# Mutating an antibody Fv against a CDGSH iron-sulfur domain protein

The starting design was an antibody Fv that sat with both chains against its target, a bacterial CDGSH iron-sulfur domain-containing protein. The structures and binding effects described here are a model's predictions, and none was measured.

Target sequence: MPTTRITVQNNGSLRVEGDFEIADAEGRVFGLAGRTRVTLCRCGQSKDKPFCDSAHKTCGFDSVVIARDLPPPAPKPAPPVASPPVAPPTA

Starting design: VH: EVQLQQSGPELVKPGASVKVSCKASGYTFTDGLMYWVKQSHGKSLEWIGYIRPKKDEASYNQKFKGKATLTVDKSSSTAFMHLNSLTSEDSAVYYCARYFTDDDGRSIYWGQGTSVTVSS VL: DIVLTQSPASLAVSLGQRATISCKASQSLDGGVYDDLNWYQQKPGQPPKLLIYAGSLRGSAIPARFSGSGSGTDFTLNIHPVQEEDAATYYCQQYHEEPDTFGGGTKLEIK

Predicted starting complex, target first:
Amino acid sequence: MPTTRITVQNNGSLRVEGDFEIADAEGRVFGLAGRTRVTLCRCGQSKDKPFCDSAHKTCGFDSVVIARDLPPPAPKPAPPVASPPVAPPTA
Amino acid sequence: EVQLQQSGPELVKPGASVKVSCKASGYTFTDGLMYWVKQSHGKSLEWIGYIRPKKDEASYNQKFKGKATLTVDKSSSTAFMHLNSLTSEDSAVYYCARYFTDDDGRSIYWGQGTSVTVSS
Amino acid sequence: DIVLTQSPASLAVSLGQRATISCKASQSLDGGVYDDLNWYQQKPGQPPKLLIYAGSLRGSAIPARFSGSGSGTDFTLNIHPVQEEDAATYYCQQYHEEPDTFGGGTKLEIK
């Protein structure tokens, strides 16, 4: 079982439930006042971002999401390899 | 200057149908949702459903599925609610409504209401 | 469906005093940070007017004498000071789960 579940609500917010922190760009953590569930804006119209204020209902936000497998992540670049010694010419 | 202008009162017999119109002006009709609400005389309000004009997609209160059909005509910026198989329990004032958000907060613009009376 | 129970069904309040209207939900309306509850004012022959959204946020151009409070299942609309034009019926409405539902209303009379 995940300790945190994020549910994408059709035409609406992201619902975050469980054991989590929300931090700003400087790493400072929001006080959640004991909440184990919050909703985050997906429509971009909330007046209190990142939190949902139900603006998606007023803007007619249109997003229906069906879960799927994501493609594999891109491979990491290999570390630089030491150059092999130059072989002496063969005569 | 947002305005929602509804069609006039309807007096109909049981078993008939009625189509209530709601003409929108003062905003881009395809933005947002159009809500429909029923208010029987002396009673509270009931949510019928809404329509998303951009996609012509409706969502309904289960109580009104089969009773109400919501449609739009984008070219005339008009939303419609069709009620079929009318009974005395359908007698009510019906409203269309649209939410807006501005710098001062959220508001709702309502049509003036359409009275539907189903006479015995 | 979520049931909203308003109390009292009616009240009479003297000009300048505080009116307090309760709305109780059959299940939590917690939307995360805000609650999924509106308050409306309706005068006879008029459509409803939005007063409070998100449980506690005033609608556009709504005077500060209207305030919403509460959380979870218990919500309160306060009107202070009450003015003559506040005579109306007040409704709460939830949008936490479809179908949206309304309370039964509370009629406020002055005097």

Residues are numbered sequentially along each chain. Light CDR-L1 ran along the backbone of target R35, R37 and T39, with light V33 against target F51 and light Y34 against target D48 and D53. Light Y95 rested on target S54 and K57. Heavy CDR-H3 reached target K47, D53 and T58, while the other heavy loops covered target G60 to D62.

Each design was built on the current lead, meaning the best so far, and compared with it.

## Light S56I

Light S56I left predicted affinity about level. Neither serine nor isoleucine at this CDR-L2 position kept a steady contact with the target, so the added hydrophobic bulk presumably had nothing to work on. The starting design remained the lead.

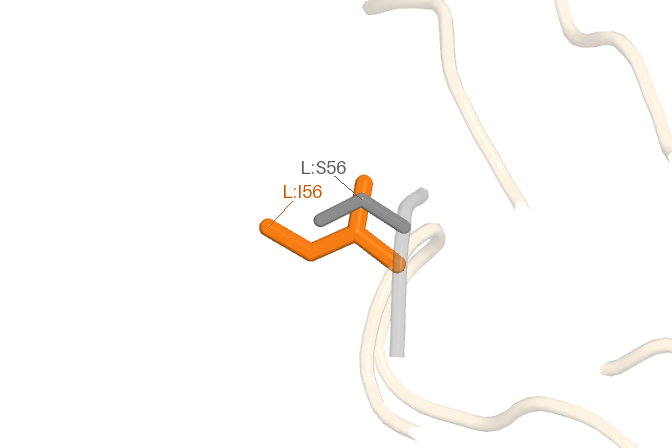
Light S56I, with no target residue near enough to draw; close-ups show the old side chain in gray, the new one in orange and target residues in blue. In every panel, a dashed line is a polar contact in that particular model; the description keeps to bonds found in a majority of the models.

## Heavy R106I

Heavy R106I was also a neutral change in the model, and was not kept. The CDR-H3 arginine had formed a salt bridge with target D53, hydrogen bonded to its backbone and touched target S54 and T58. Isoleucine retained only the T58 contact. The salt bridge may have been worth little, or new packing by heavy Y99 and T101 may have covered its loss.

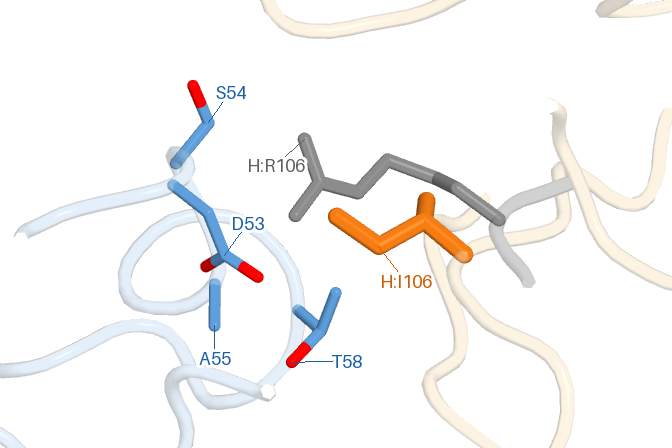
Heavy R106I with target D53, S54, A55 and T58.

## Light G31M

Light G31M strengthened the predicted interaction and became the current lead. The CDR-L1 backbone kept its hydrogen bond to target T39, and the new side chain lay against target C52. Elsewhere, light D36 engaged target S54 and K57, heavy Y35 bonded to the K57 backbone, and heavy E57 no longer sat close to the like-charged target D62. Flexible, nonpolar methionine plausibly filled space that glycine left empty, although the wider shifts may also have helped.

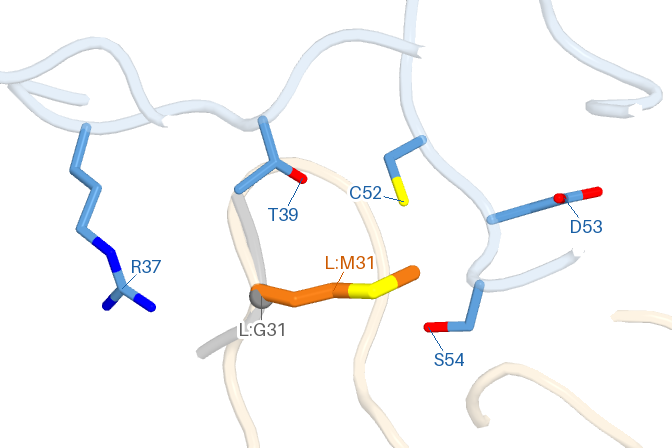
Light G31M with target R37, T39, C52, D53 and S54.

## Heavy G105D/R106Q

For predicted binding, heavy G105D/R106Q was harmful. In the lead, heavy G105 had only grazed target K47, while heavy R106 held target D53 and T58. The model could not place the mutant reliably, so there were no new contacts to read. Replacing glycine may have strained CDR-H3, and the added negative charge may have been unwelcome near target D53, but neither mutation was tested alone.

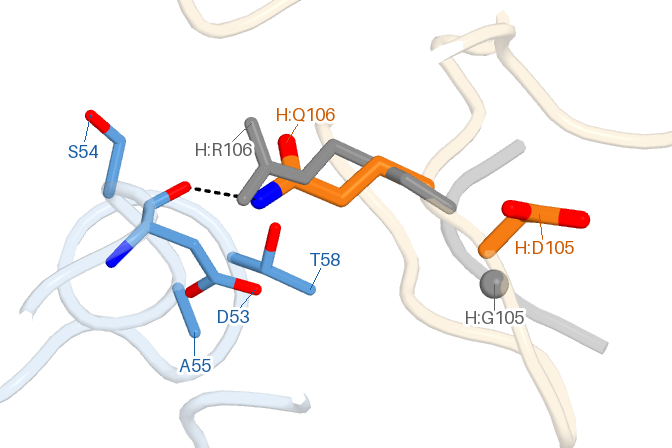
Heavy G105D/R106Q with target D53, S54, A55 and T58.

## Heavy D102N

Heavy D102N gave essentially the same predicted affinity, so the lead stood. This CDR-H3 residue hydrogen bonded to target K47 through its own backbone, which asparagine did just as aspartate had. The side-chain charge appeared to matter little.

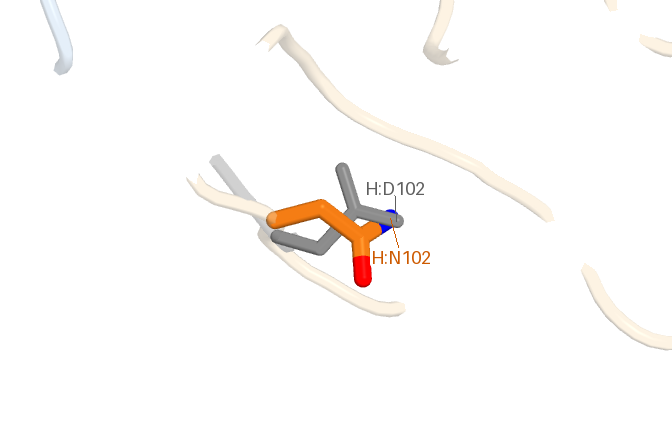
Heavy D102N, with no target residue near enough to draw.

## Heavy R52L

Heavy R52L came out as a neutral change in the predictions and was set aside. The CDR-H2 arginine had leaned on target G60 and bonded to its backbone, whereas leucine hardly reached it. That contact seemed to contribute little.

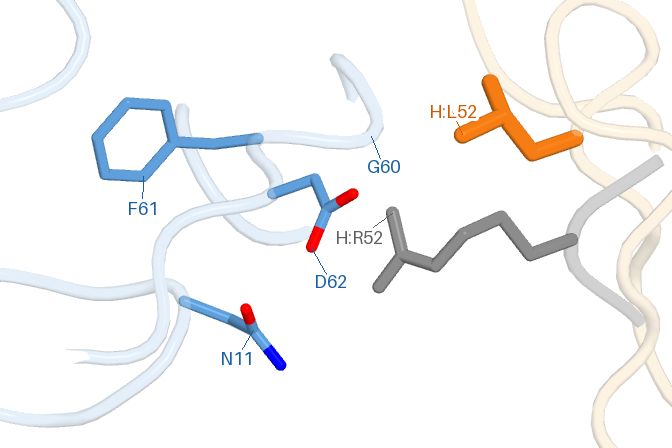
Heavy R52L with target N11, G60, F61 and D62.

## Light Y95W

Light Y95W greatly strengthened the modelled interaction and joined light G31M in the current lead. In the preceding lead, this CDR-L3 tyrosine had offered only a backbone hydrogen bond to target K57. Tryptophan kept that bond and settled against target S54 and K57. A broad aromatic ring suits the long hydrocarbon stem of a lysine, which may explain the gain. Heavy R98 also regained a bond to the target T58 backbone, while light D36 lost its salt bridge to K57.

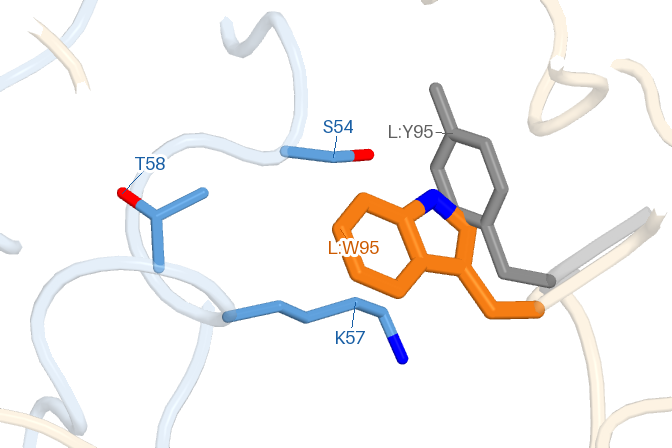
Light Y95W with target S54, K57 and T58.

## Light G32W

Light G32W was harmful to predicted binding and was dropped. Tryptophan preserved the backbone bond that glycine had made to target R35, and spread over target R15, E17, R37, V38 and T39. More contact did not make a better design. Perhaps CDR-L1 needed glycine's backbone freedom here, or the ring covered charged residues that prefer water.

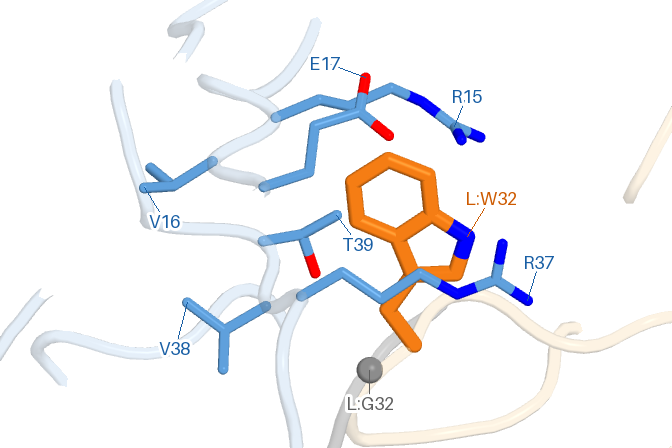
Light G32W with target R15, E17, R37, V38 and T39.

## Light V33M

With light V33M, predicted affinity held steady and the lead was unchanged. Valine and methionine both sat against target F51, suggesting that either nonpolar side chain could serve this aromatic patch beside CDR-L1.

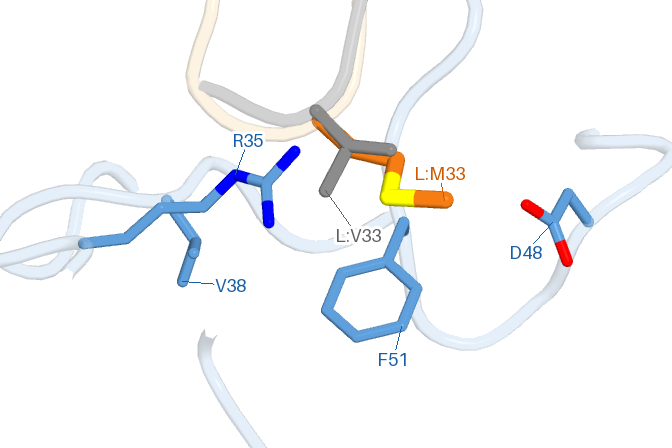
Light V33M with target R35, V38, D48 and F51.

## Light Y53R

Light Y53R was a predicted setback. The framework tyrosine had only brushed target K47 and D53. Arginine formed a salt bridge with D53 and bonded to its backbone, but heavy R98 lost its bond to target T58 and heavy T101 came off target K47. The new charge pair may have come at the expense of the CDR-H3 fit, and it was not kept.

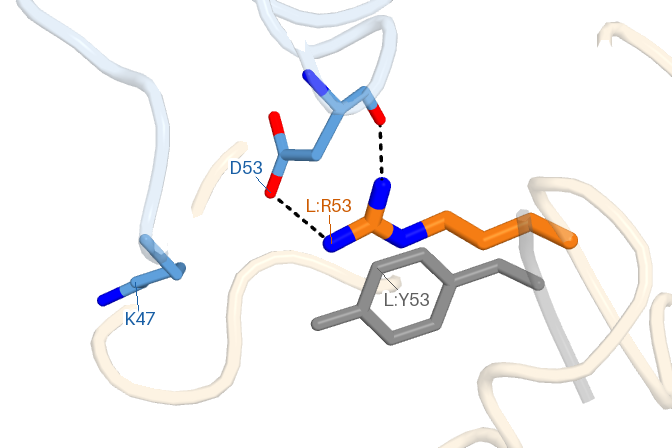
Light Y53R with target K47 and D53.

## Light M31E

Light M31E weakened the computed interaction, so methionine stayed. Glutamate retained the backbone bond to target T39, added packing there and hydrogen bonded to target Q9. Those additions do not explain a loss. One possibility is that partly burying a charge cost more than the new bond returned, a penalty methionine would avoid.

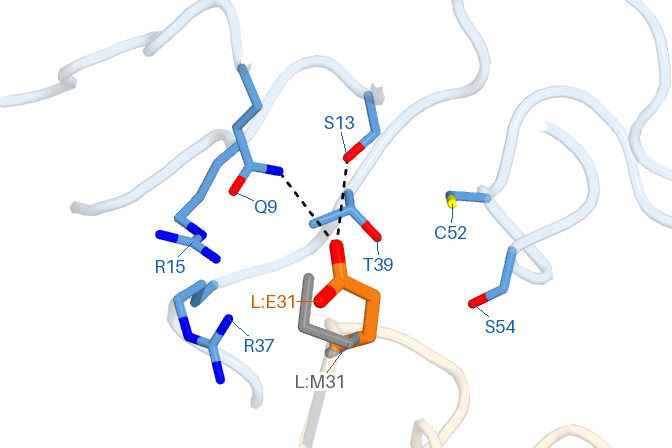
Light M31E with target Q9, R15, R37, T39 and C52.

## Heavy Y35K

Heavy Y35K hurt predicted binding and was discarded. The CDR-H1 tyrosine had hydrogen bonded to the backbone of target K57, which lysine scarcely touched. Heavy R98 and R106 also lost their contacts with target T58. Trading a rigid ring for a flexible positive side chain, next to a target lysine, probably loosened this region.

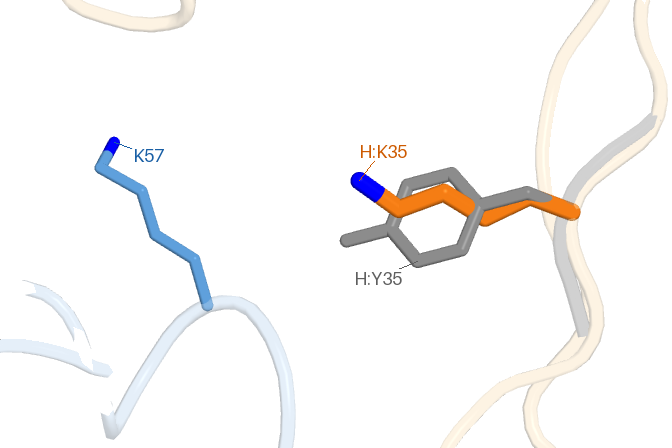
Heavy Y35K with target K57.

## Heavy D102Y/light Y53K

Heavy D102Y/light Y53K produced a large loss in predicted affinity. Heavy Y102 gave up the backbone bond to target K47. Light K53, like the tyrosine before it, made only glancing contacts, now with target D53, S54 and A55. Heavy T101 let go of target K47 and T58, and heavy R98 lost T58 too. CDR-H3 appeared to have been unseated, though the blame could not be divided between the mutations.

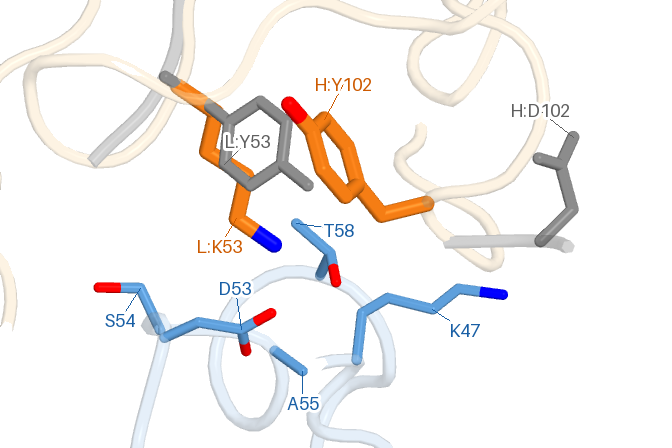
Heavy D102Y/light Y53K with target K47, D53, S54, A55 and T58.

## Heavy L33Y/light Y34A

Heavy L33Y/light Y34A was a major setback in the model. Heavy Y33 kept leucine's contact with target G60 and extended to target K57. Light A34, however, lost tyrosine's hydrogen bond to target D48 and its packing against D48 and D53, leaving only a faint touch on target C52. Removing that ring is a plausible cause, but crowding by heavy Y33 could not be excluded. Neither mutation was kept.

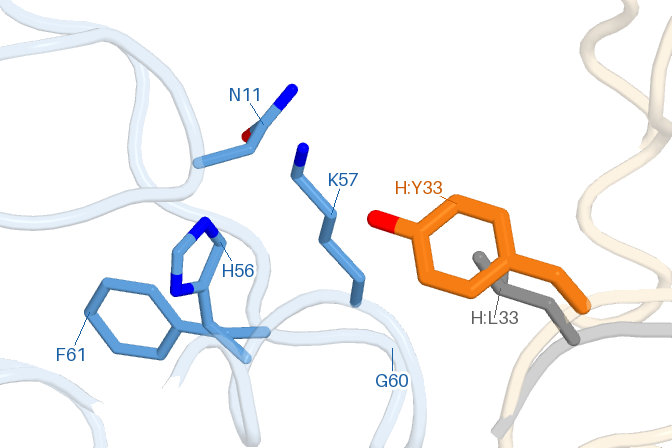
Heavy L33Y with target N11, H56, K57, G60 and F61.

## Heavy R98L

Heavy R98L weakened the predicted interaction, and the lead stood. Arginine at the base of CDR-H3 had hydrogen bonded to the backbone of target T58, in a short helix. Leucine is shorter, has no side-chain donor and made no lasting target contact, which suggests that the bond was useful.

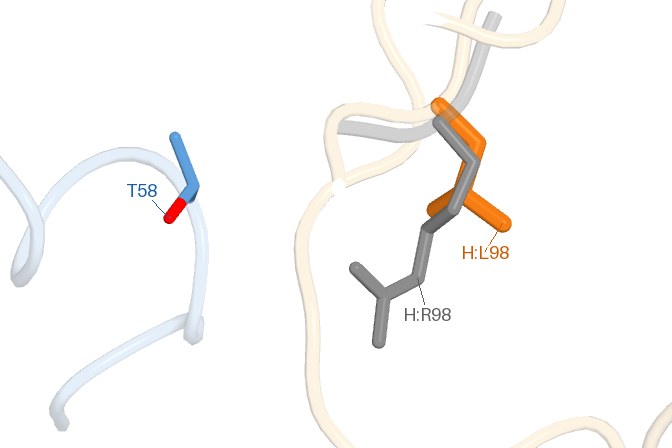
Heavy R98L with target T58.

## Light V33M/D100Y

Light V33M/D100Y benefited predicted binding and became the current lead. Light M33 again took valine's place against target F51. In CDR-L3, light D100 had made no steady contact, whereas tyrosine lay against target K57. The light D36 salt bridge to K57 returned, light W95 reached target T58, and heavy T101 met target A55. Since V33M alone had been neutral on the same lead, D100Y probably supplied the gain by putting another ring beside the lysine.

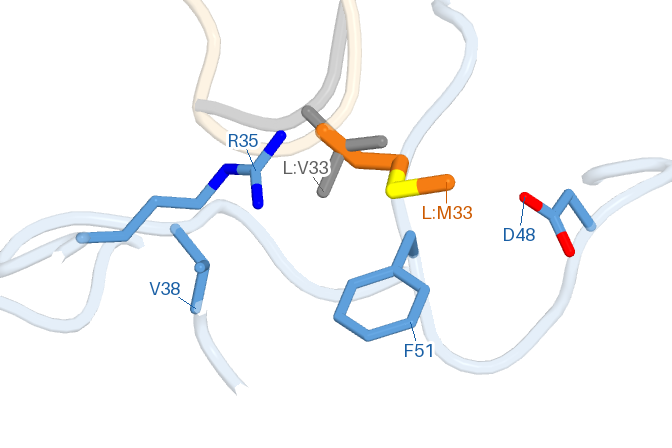
Light V33M with target R35, V38, D48 and F51.

## The resulting design

The best design carried light G31M/V33M/Y95W/D100Y and an unchanged heavy chain. It was predicted to bind far better than the start, with moderate confidence in the modelled interface.

Final design: VH: EVQLQQSGPELVKPGASVKVSCKASGYTFTDGLMYWVKQSHGKSLEWIGYIRPKKDEASYNQKFKGKATLTVDKSSSTAFMHLNSLTSEDSAVYYCARYFTDDDGRSIYWGQGTSVTVSS VL: DIVLTQSPASLAVSLGQRATISCKASQSLDMGMYDDLNWYQQKPGQPPKLLIYAGSLRGSAIPARFSGSGSGTDFTLNIHPVQEEDAATYYCQQWHEEPYTFGGGTKLEIK

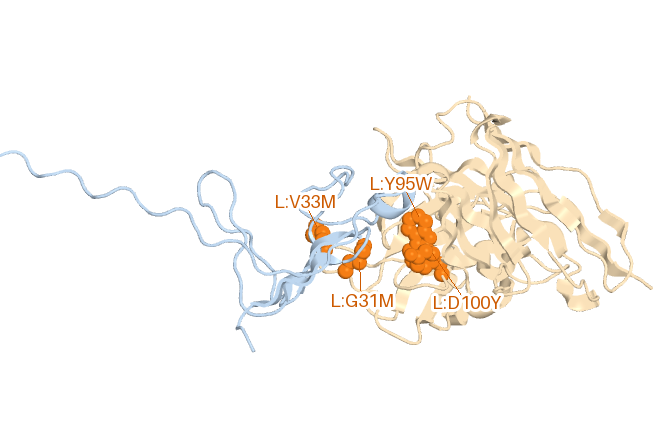
The whole final complex, with the target in pale blue, the binder in pale orange and the side chains that differ from the start as orange spheres.

## What this target wants from a binder

The predictions favor building around target S54, K57 and T58. That means tryptophan at light 95 and probably tyrosine at light 100 for aromatic packing, with heavy Y35 and R98 donating hydrogen bonds to the target backbone. Heavy T101 on target K47 and T58 looks worth preserving, since designs that disturbed it fared worse.

Along CDR-L1, they favor methionine over glycine or glutamate at light 31, glycine at light 32, and valine or methionine at light 33 against target F51. Light Y34 is probably best kept against target D48 and D53. Light 56 and heavy 52, 102 and 106 each tolerated a single substitution without a predicted gain.

The predictions argue against bulk at light 32, against leucine at heavy 98, and against new charges at light 31, light 53 or heavy 35. Even a new salt bridge to target D53 did not pay off in the model, where uncharged side chains that extended the existing packing did best.